Engineer: The target is a UspA domain-containing protein from Streptosporangiaceae. Its site includes an extended loop and the adjoining helix, where a 63-residue minibinder sits.

Target sequence: MNQPKIVVGINGSMASQAALRWAAAEGLLRDARVEAVYAWEWSGGLHAHYAPLSNRTSREDERQAALDVATQAVRELGEHHVTPVVVEGPPAQVLLRSTADADLLVLGAHEAESEPYPVINPVVSACLLRARCPVVVVLPGVTHGHPPAGVLAGSRA

Starting binder: RQYRVEELPEEAVEAFRRAGFTDEELRASQIYVNEANGLIAVINRKGMFFYSARTKRLYRVAN

Structure prediction before any mutation:
């Protein structure tokens, strides 16, 4: 039997952390592998613009920083079988590529007190339009169960 | 392929009205429907929005 794979996109925000918690719980229910994907892009050393070359951050330094963010997000879940994964590239492209072999993509949305409806970022929007697997959008309204009202399906055959 | 507001399900139009969209704003919008999943995208001067028939909710795309 093949094991299902759930991908959850993370970026360090409260919305992404809520999505991560939801995906971890769903993974247990489905007996699925859960990958917490953090997409990052190397700055090209631009942080040290006009500075001596010795002050430039390396690609490996920036990759390690991204890995630290992803690892910390997973650690904050406590006891879970969630694997942090860092991938270099534009976030929408990275996540969309992951949907080719994933059974579910999980992303976060947030509710702002000054807005009448949940807000999704352009990365989530691109995934909703183009993903090759179902997409769940999780609201940070925080439930430890399944929040059907926060689920937004993507494309299907 | 763009849709006209008159082609949308009544429930979708009502959801936009409850969110404060006027009929004039909706008529001026670019409207797309993903027929595979029923998602409705509305783009106008207020921004980009999705309506999902599955969740019965409206979502705004951040700038």
């Amino acid at each position: 039997m093949n094991q299902p794979k759930i991908v959850v996109g993370i970026n360090g925000s409260m919305a992404s952390q809520a999505a991560l918690r939801w995906a971890a719980a769903e993974g247990l229910l489905r007996d699925a592998r859960v990958e917490a994907v953090y997409a990052w892009e190397w700055s090209g050393g631009l942080h040290a613009h006009y500075a001596p070359l010795s002050n430039r951050t390396s690609r490996e330094d920036e990759r390690q920083a991204a890995l630290d963010v992803a690892t910390q997000a997973v650690r904050e879940l406590g006891e879970h079988h969630v694997t942090p994964v860092v991938v270099e590239g534009p976030p929408a492209q990275v996540l969309l590529r992951s949907t080719a072999d994933a059974d579910l993509l999980v992303l976060g949305a947030h509710e702002a007190e000054s807005e009448p409806y949940p807000v999704i970022n352009p990365v989530v929007s691109a995934c909703l339009l183009r993903a090759r697997c179902p997409v769940v959008v999780v609201l940070p309204g925080v439930t430890h169960g399944h929040p059907p009202a926060g689920v937004l399906a993507g494309s299907r055959a | 392929r763009q849709y006209r507001v008159e082609e949308l399900p009544e429930e979708a139009v009502e959801a936009f009205r409850r969110a404060g969209f006027t009929d004039e704003e909706l008529r001026a919008s670019q409207i797309y429907v993903n027929e595979a999943n029923g998602l409705i995208a509305v783009i106008n001067r207020k921004g980009m929005f999705f309506y999902s028939a599955r969740t019965k909710r409206l979502y705004r795309v951040a700038n």

How do they meet?

Analyst: The structures are computed, so every effect on binding is a prediction, not a measurement. The binder's fourth strand runs along the target loop, with Arg60 making backbone hydrogen bonds to target Pro118 and Ile120, and Ala62 to Ile120. Binder Ala19, Phe49 and Leu58 gather around target Tyr117.

Engineer: What does Arg60Asp/Val61Asp do to the binder?

Analyst: It is expected to hurt. In the starting design, Arg60 forms a salt bridge with target Glu115, and Val61 touches target Ile120, Pro122 and Ser125. The variant has no reliable placement, but aspartates plausibly repel the glutamate and suit the largely nonpolar patch poorly.

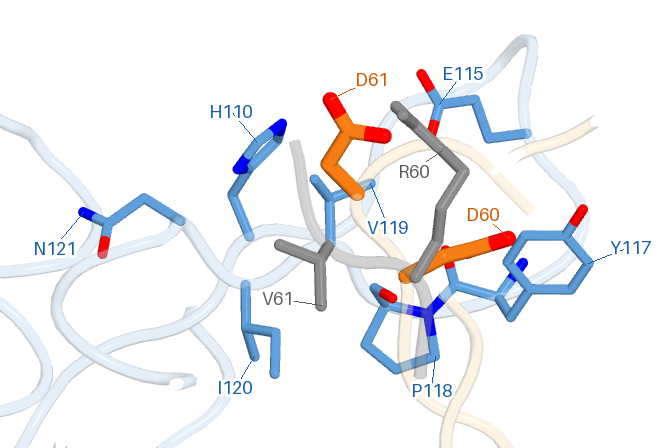
Arg60Asp/Val61Asp overlaid on the earlier pose, with old side chains gray, new ones orange, and target residues, including Glu115 and Ile120, blue. Throughout, dashed lines are the polar contacts of just the one model drawn; the text goes by what most predictions agree on, which may be fewer bonds.

Engineer: And Ala36Asp/Asn37Leu/Val61Arg/Ala62Pro?

Analyst: Predicted binding is reduced, and the pose is uncertain. Proline lacks an amide hydrogen and could disturb Ala62's backbone pairing with target Ile120, though any of the four substitutions may contribute.

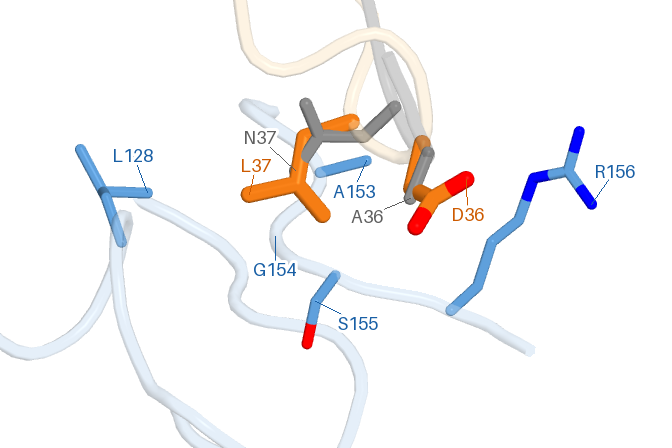
Ala36Asp/Asn37Leu overlaid on the earlier pose, near target Leu128 and Ala153.

Engineer: What about Thr55Tyr/Arg57Ser?

Analyst: The modelled interaction gets weaker. Loop residue Thr55 only grazes the target, but Arg57, on the fourth strand, pairs with target Glu111. Losing that charge is a likely cost, although the new geometry is unresolved.

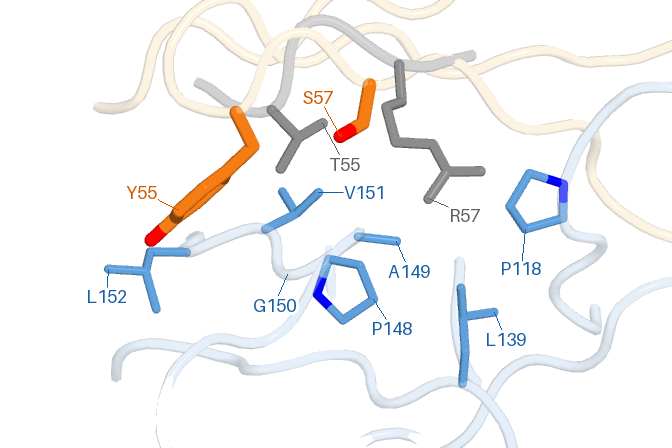
Thr55Tyr/Arg57Ser beside target Pro118 and Ala149.

Engineer: How does Asn37Leu/Arg54Asn fare?

Analyst: Predicted binding is about unchanged. Both are loop positions: Leu37 only brushes the target, as Asn37 does, and Asn54 reaches target Arg156 without evident benefit. The starting binder remains the working design.

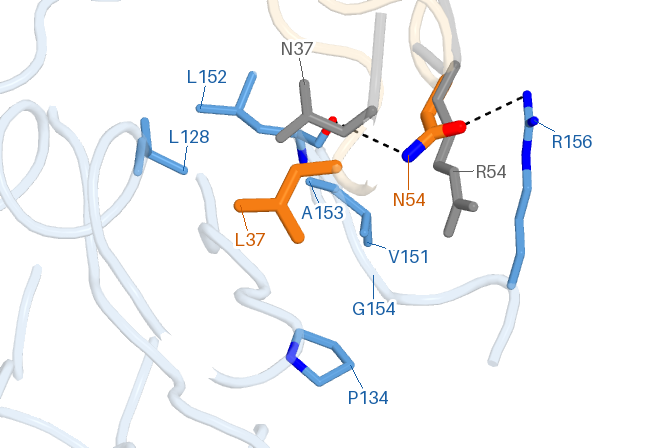
Asn37Leu/Arg54Asn with target Leu128, Pro134 and Arg156.

Engineer: And Arg57Tyr/Val61Trp?

Analyst: This pair is expected to hurt. No dependable pose emerges, but tyrosine cannot keep the salt bridge to target Glu111, and tryptophan may crowd target Pro122 and Ser125.

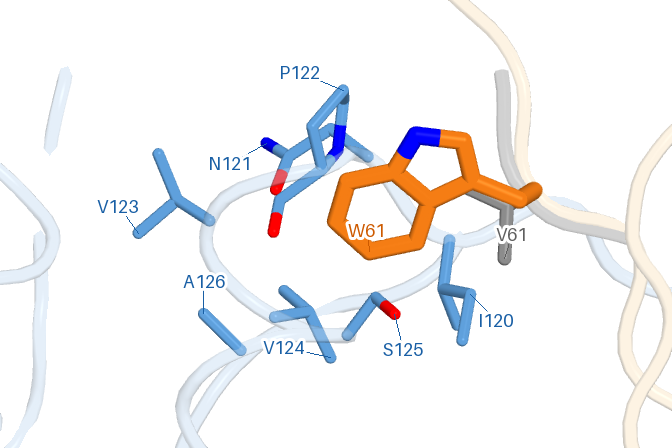
Val61Trp overlaid on the earlier pose, by target Ile120, Pro122 and Ser125.

Engineer: What comes of Val61Leu/Ala62Met?

Analyst: The modelled interaction weakens, leaving the placement unclear. Both side chains stay nonpolar but grow, so space near target Ile120 may be limited. Valine also favors strand geometry more than leucine does.

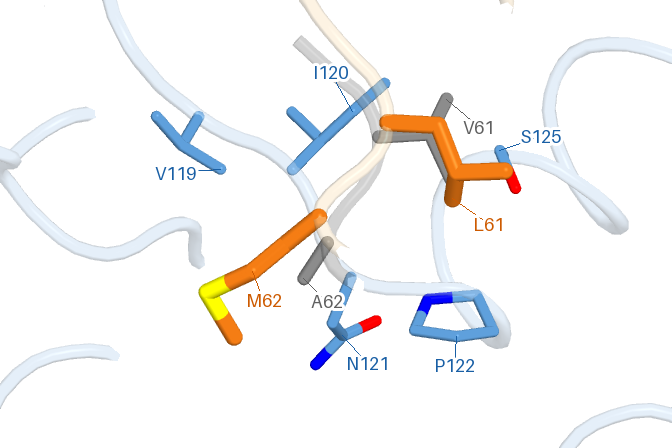
Val61Leu/Ala62Met near target Ile120 and Pro122.

Engineer: How about Leu39Asp/Phe50Trp/Arg57Gln/Arg60Ala?

Analyst: Predicted binding is reduced. The arginines that pair with target Glu111 and Glu115 are gone, the second strand gains a charge near target Leu128, and the third gains bulk. Without a trustworthy pose, the cause stays open.

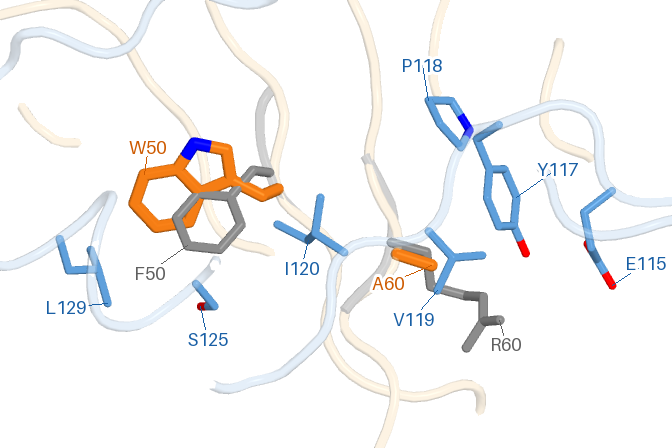
Phe50Trp/Arg60Ala with target Glu115, Ile120 and Leu129.

Engineer: And Leu39Arg/Leu58Val/Arg60Glu/Ala62Ser?

Analyst: These are expected to hurt too. The arrangement is uncertain, but Glu60 could repel target Glu115, and the shorter Val58 may cover less of target Tyr117.

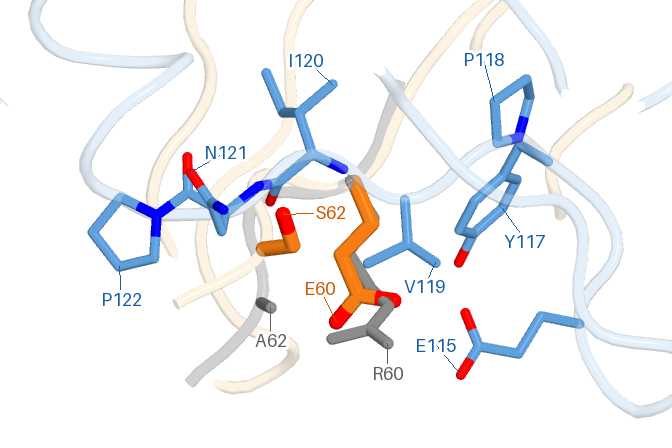
Arg60Glu/Ala62Ser overlaid on the earlier pose, along target Glu115, Tyr117 and Ile120.

Engineer: What does Ala19Arg/Arg54Leu do?

Analyst: It leaves predicted binding about the same, though with no settled pose to explain why. Beforehand, Ala19 in the first helix touches target Tyr117, while Arg54 has no steady partner. The working design is still the original.

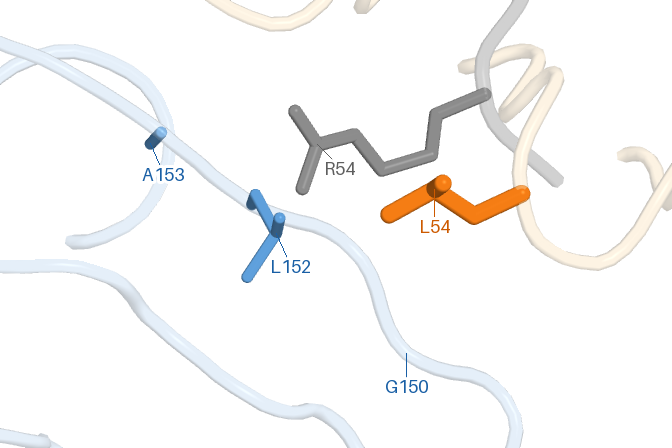
Arg54Leu near target Leu152 and Ala153.

Engineer: What about Ala36Ile/Leu58Ile?

Analyst: Predicted binding is improved, and this becomes the working design. Where Ala36 has no lasting contact, Ile36 reaches from its loop to target Arg132, Cys133 and Pro134. Nearby, binder Asn34 and Asn37 gain hydrogen bonds to the backbone of target Ala131 and Cys133, respectively. Ile58 stays against target Tyr117, so the loop seems the likelier source of the gain. That gain comes despite Arg60 losing its salt bridge and Val61 losing target Ile120.

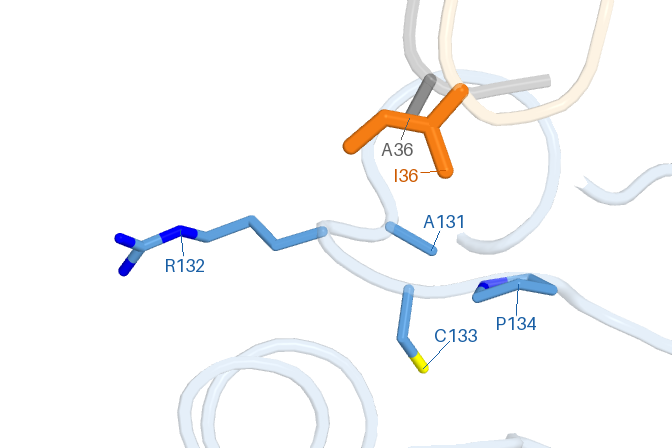
Ala36Ile by target Arg132, Cys133 and Pro134, with the old binder overlaid on the new pose.

Engineer: From there, how does Phe50Val/Ile58Val fare?

Analyst: The modelled interaction gets weaker, with no clear placement. Phe50, on the third strand, spans target Ile120, Ser125, Leu128 and Leu129, and Ile58 meets target Tyr117. Valine may be too short at either position.

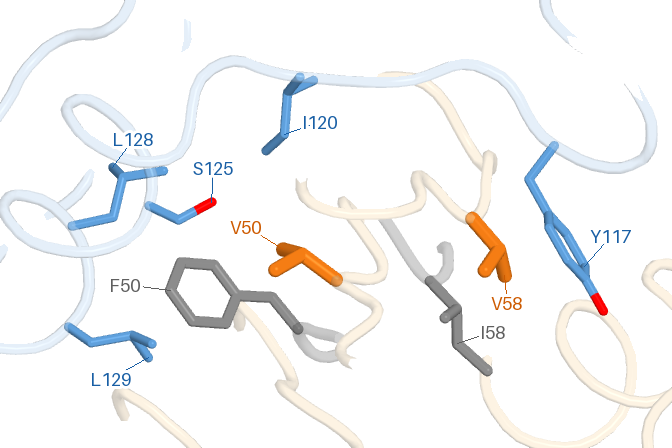
Phe50Val/Ile58Val with target Tyr117, Ile120 and Leu129.

Engineer: And Arg54Ala/Arg57Trp?

Analyst: Predicted binding is reduced. In the working design, Arg54 touches target Ala153 and Arg57 pairs with target Glu111. The new pose is doubtful, but every variant lacking Arg57 fares worse, suggesting its charge matters, though it never changes alone.

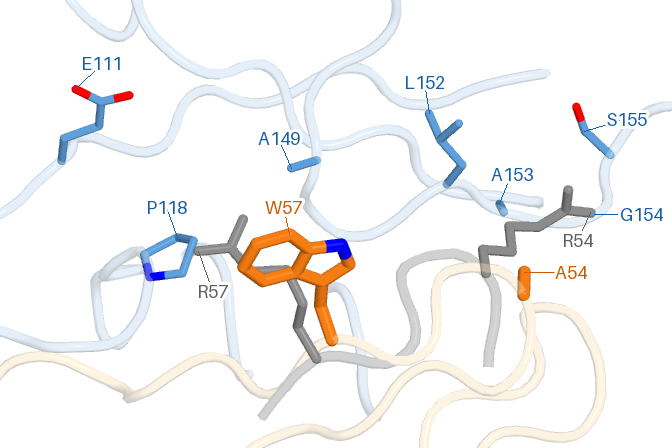
Arg54Ala/Arg57Trp beside target Glu111 and Ala153.

Engineer: What happens with Leu39Val/Phe50Leu?

Analyst: The modelled interaction gets much stronger, and both substitutions are kept. Their own contacts shrink: Val39 only skims target Leu128 and Leu129, and Leu50 retains just target Ser125. Elsewhere, Tyr32 gains target Leu129 and Arg54 gains target Ser155, while Arg60 loses target Val119. Smaller nonpolar side chains may let the sheet settle against the helix, but the contacts do not fully explain so large a gain.

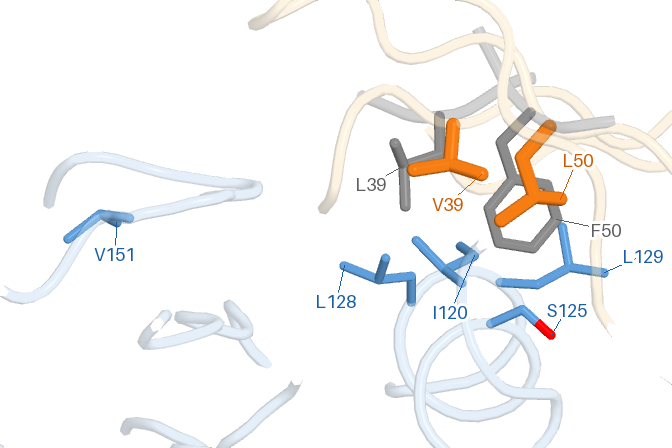
Leu39Val/Phe50Leu facing target Ser125, Leu128 and Leu129.

Engineer: And Met48Tyr/Ile58Met?

Analyst: Predicted binding is essentially unchanged, so neither is kept. Position 48, on the third strand, remains marginal, and Met58 still meets target Tyr117. Val39 gains packing while Phe21 and Arg54 lose theirs, perhaps an even trade.

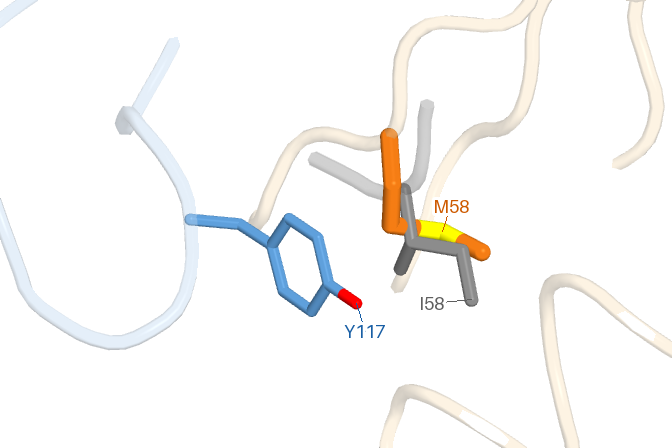
Ile58Met beside target Tyr117.

Engineer: How does the round with Val5Leu/Glu24Ala/Met48Arg/Thr55Leu go?

Analyst: It is expected to help, and all four enter the working design. Positions 5 and 24 have no steady target contact, and Arg48 only grazes target Pro122. Leu55 offers target Leu152 a more hydrophobic partner than threonine does. Val39 now rests against target Leu128 and Leu129, and Leu50 shifts from target Ser125 to Leu128. Better nonpolar packing is plausible, but no single substitution can take the credit.

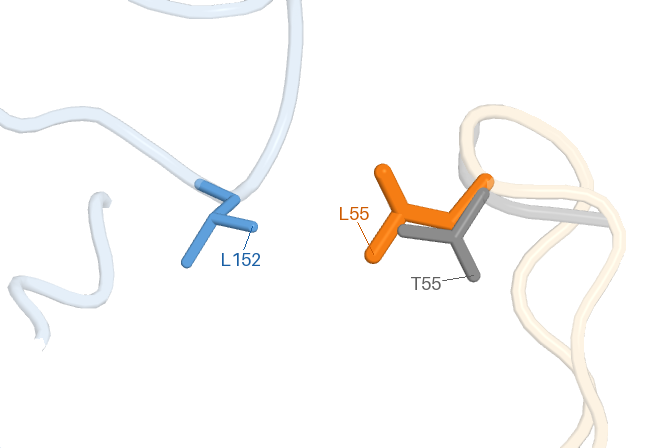
Thr55Leu beside target Leu152.

Engineer: What about Ala41Tyr/Arg54Lys?

Analyst: Predicted binding is reduced. Tyr41, on the second strand, touches target Leu129 as alanine does, but Val39 loses its contact there, suggesting the ring crowds it out. Lys54 picks up target Ala153, yet the pair is dropped.

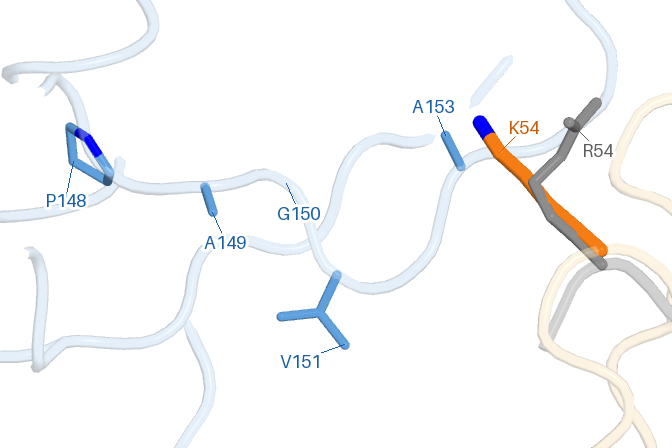
Arg54Lys near target Val151 and Ala153.

Engineer: And Tyr32Asn/Asn34Asp?

Analyst: The modelled interaction gets far weaker. On the first strand, Asn32 loses tyrosine's contact with target Leu129. Asp34 still touches that leucine but loses the hydrogen bonds to the backbone of target Leu128, Leu129 and Ala131, probably because aspartate cannot donate to carbonyl oxygens as asparagine does. Binder Ile36 and Asn37 also let go of target Cys133.

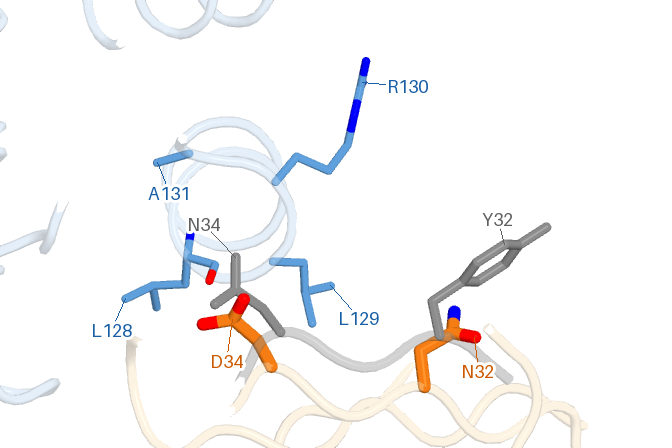
Tyr32Asn/Asn34Asp with target Leu128, Leu129 and Ala131.

Engineer: What does Asn34Val/Ile36Trp/Asn37Leu/Arg48Phe do?

Analyst: It is expected to hurt badly, and the binder cannot be placed reliably. In the working design, Asn37 hydrogen-bonds to the backbone of target Leu128, Cys133 and Val135. Nonpolar side chains cannot replace its amide or that of Asn34, and Trp36 may be too bulky. Asn37Leu also appears in an earlier neutral round, but before Asn37 has these bonds to lose.

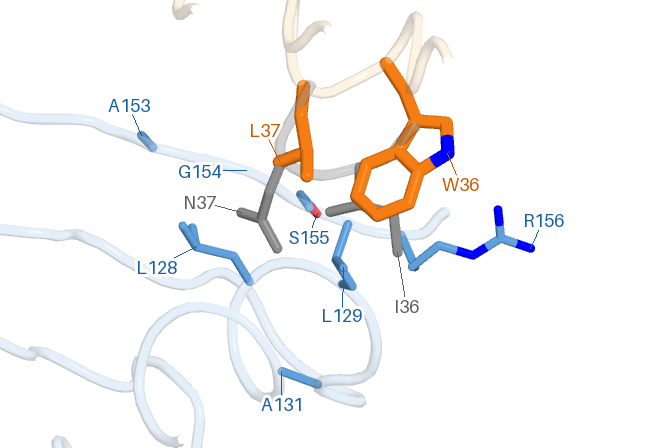
Ile36Trp/Asn37Leu near target Leu128, Leu129 and Ala131.

Engineer: And Asn37Trp/Val39Tyr?

Analyst: Predicted binding is greatly reduced. No convincing pose emerges, but the rings would presumably remove Asn37's hydrogen bonds and overfill Val39's place against target Leu128 and Leu129.

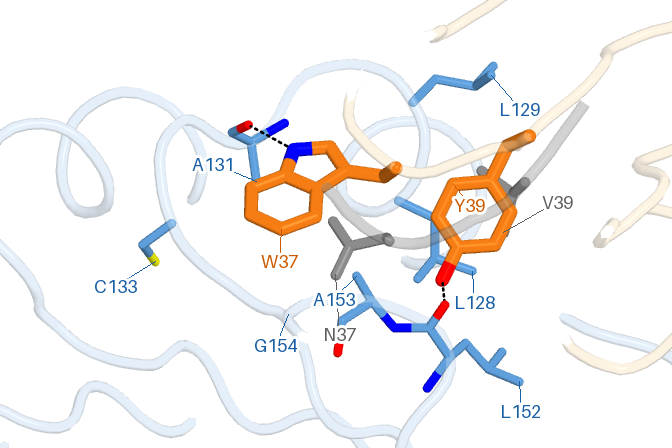
Asn37Trp/Val39Tyr by target Leu128, Leu129 and Cys133.

Engineer: Which design is best overall?

Analyst: The working design, carrying Val5Leu/Glu24Ala/Ala36Ile/Leu39Val/Met48Arg/Phe50Leu/Thr55Leu/Leu58Ile. Its predicted binding is far better than the starting binder's, and its interface is modelled with confidence.

Final sequence: RQYRLEELPEEAVEAFRRAGFTDAELRASQIYVNEINGVIAVINRKGRFLYSARLKRIYRVAN

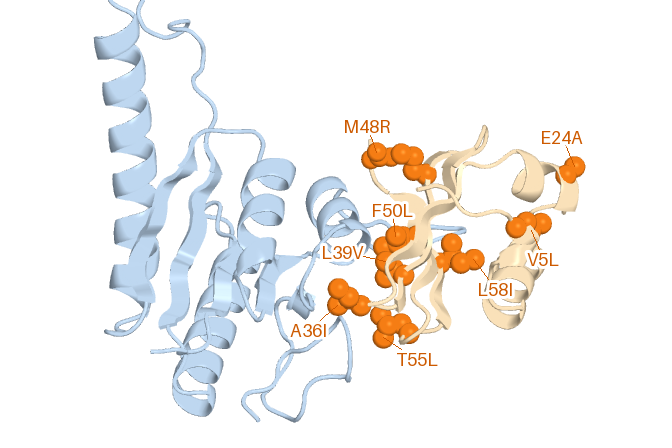
The final complex, with the target pale blue, the binder pale orange and side chains that differ from the start as orange spheres.

Engineer: So what does this target want from a binder?

Analyst: The predictions favor hydrogen bonds to two stretches of target backbone, with compact nonpolar packing between them. Binder residues 60 and 62 pair through their backbone with the loop at target Pro118 and Ile120. Asparagines at binder positions 34 and 37 engage the end of the target helix and the segment beyond, beside a hydrophobic Ile36.

Against target Leu128 and Leu129, they favor binder Tyr32 with modest side chains: Val39, Ala41 and Leu50. Around the edges, they favor nonpolar Phe21, Phe49 and Ile58 at target Tyr117, Leu55 at target Leu152, Val61 at target Pro122, and a positive Arg57 opposite target Glu111.

Because the substitutions come in groups, each preference is an inference. With that caution, the predictions argue against acidic residues at binder position 60, larger or charged ones at 61, aromatic rings at 39 or 41, and replacing either asparagine once its hydrogen bonds are in place.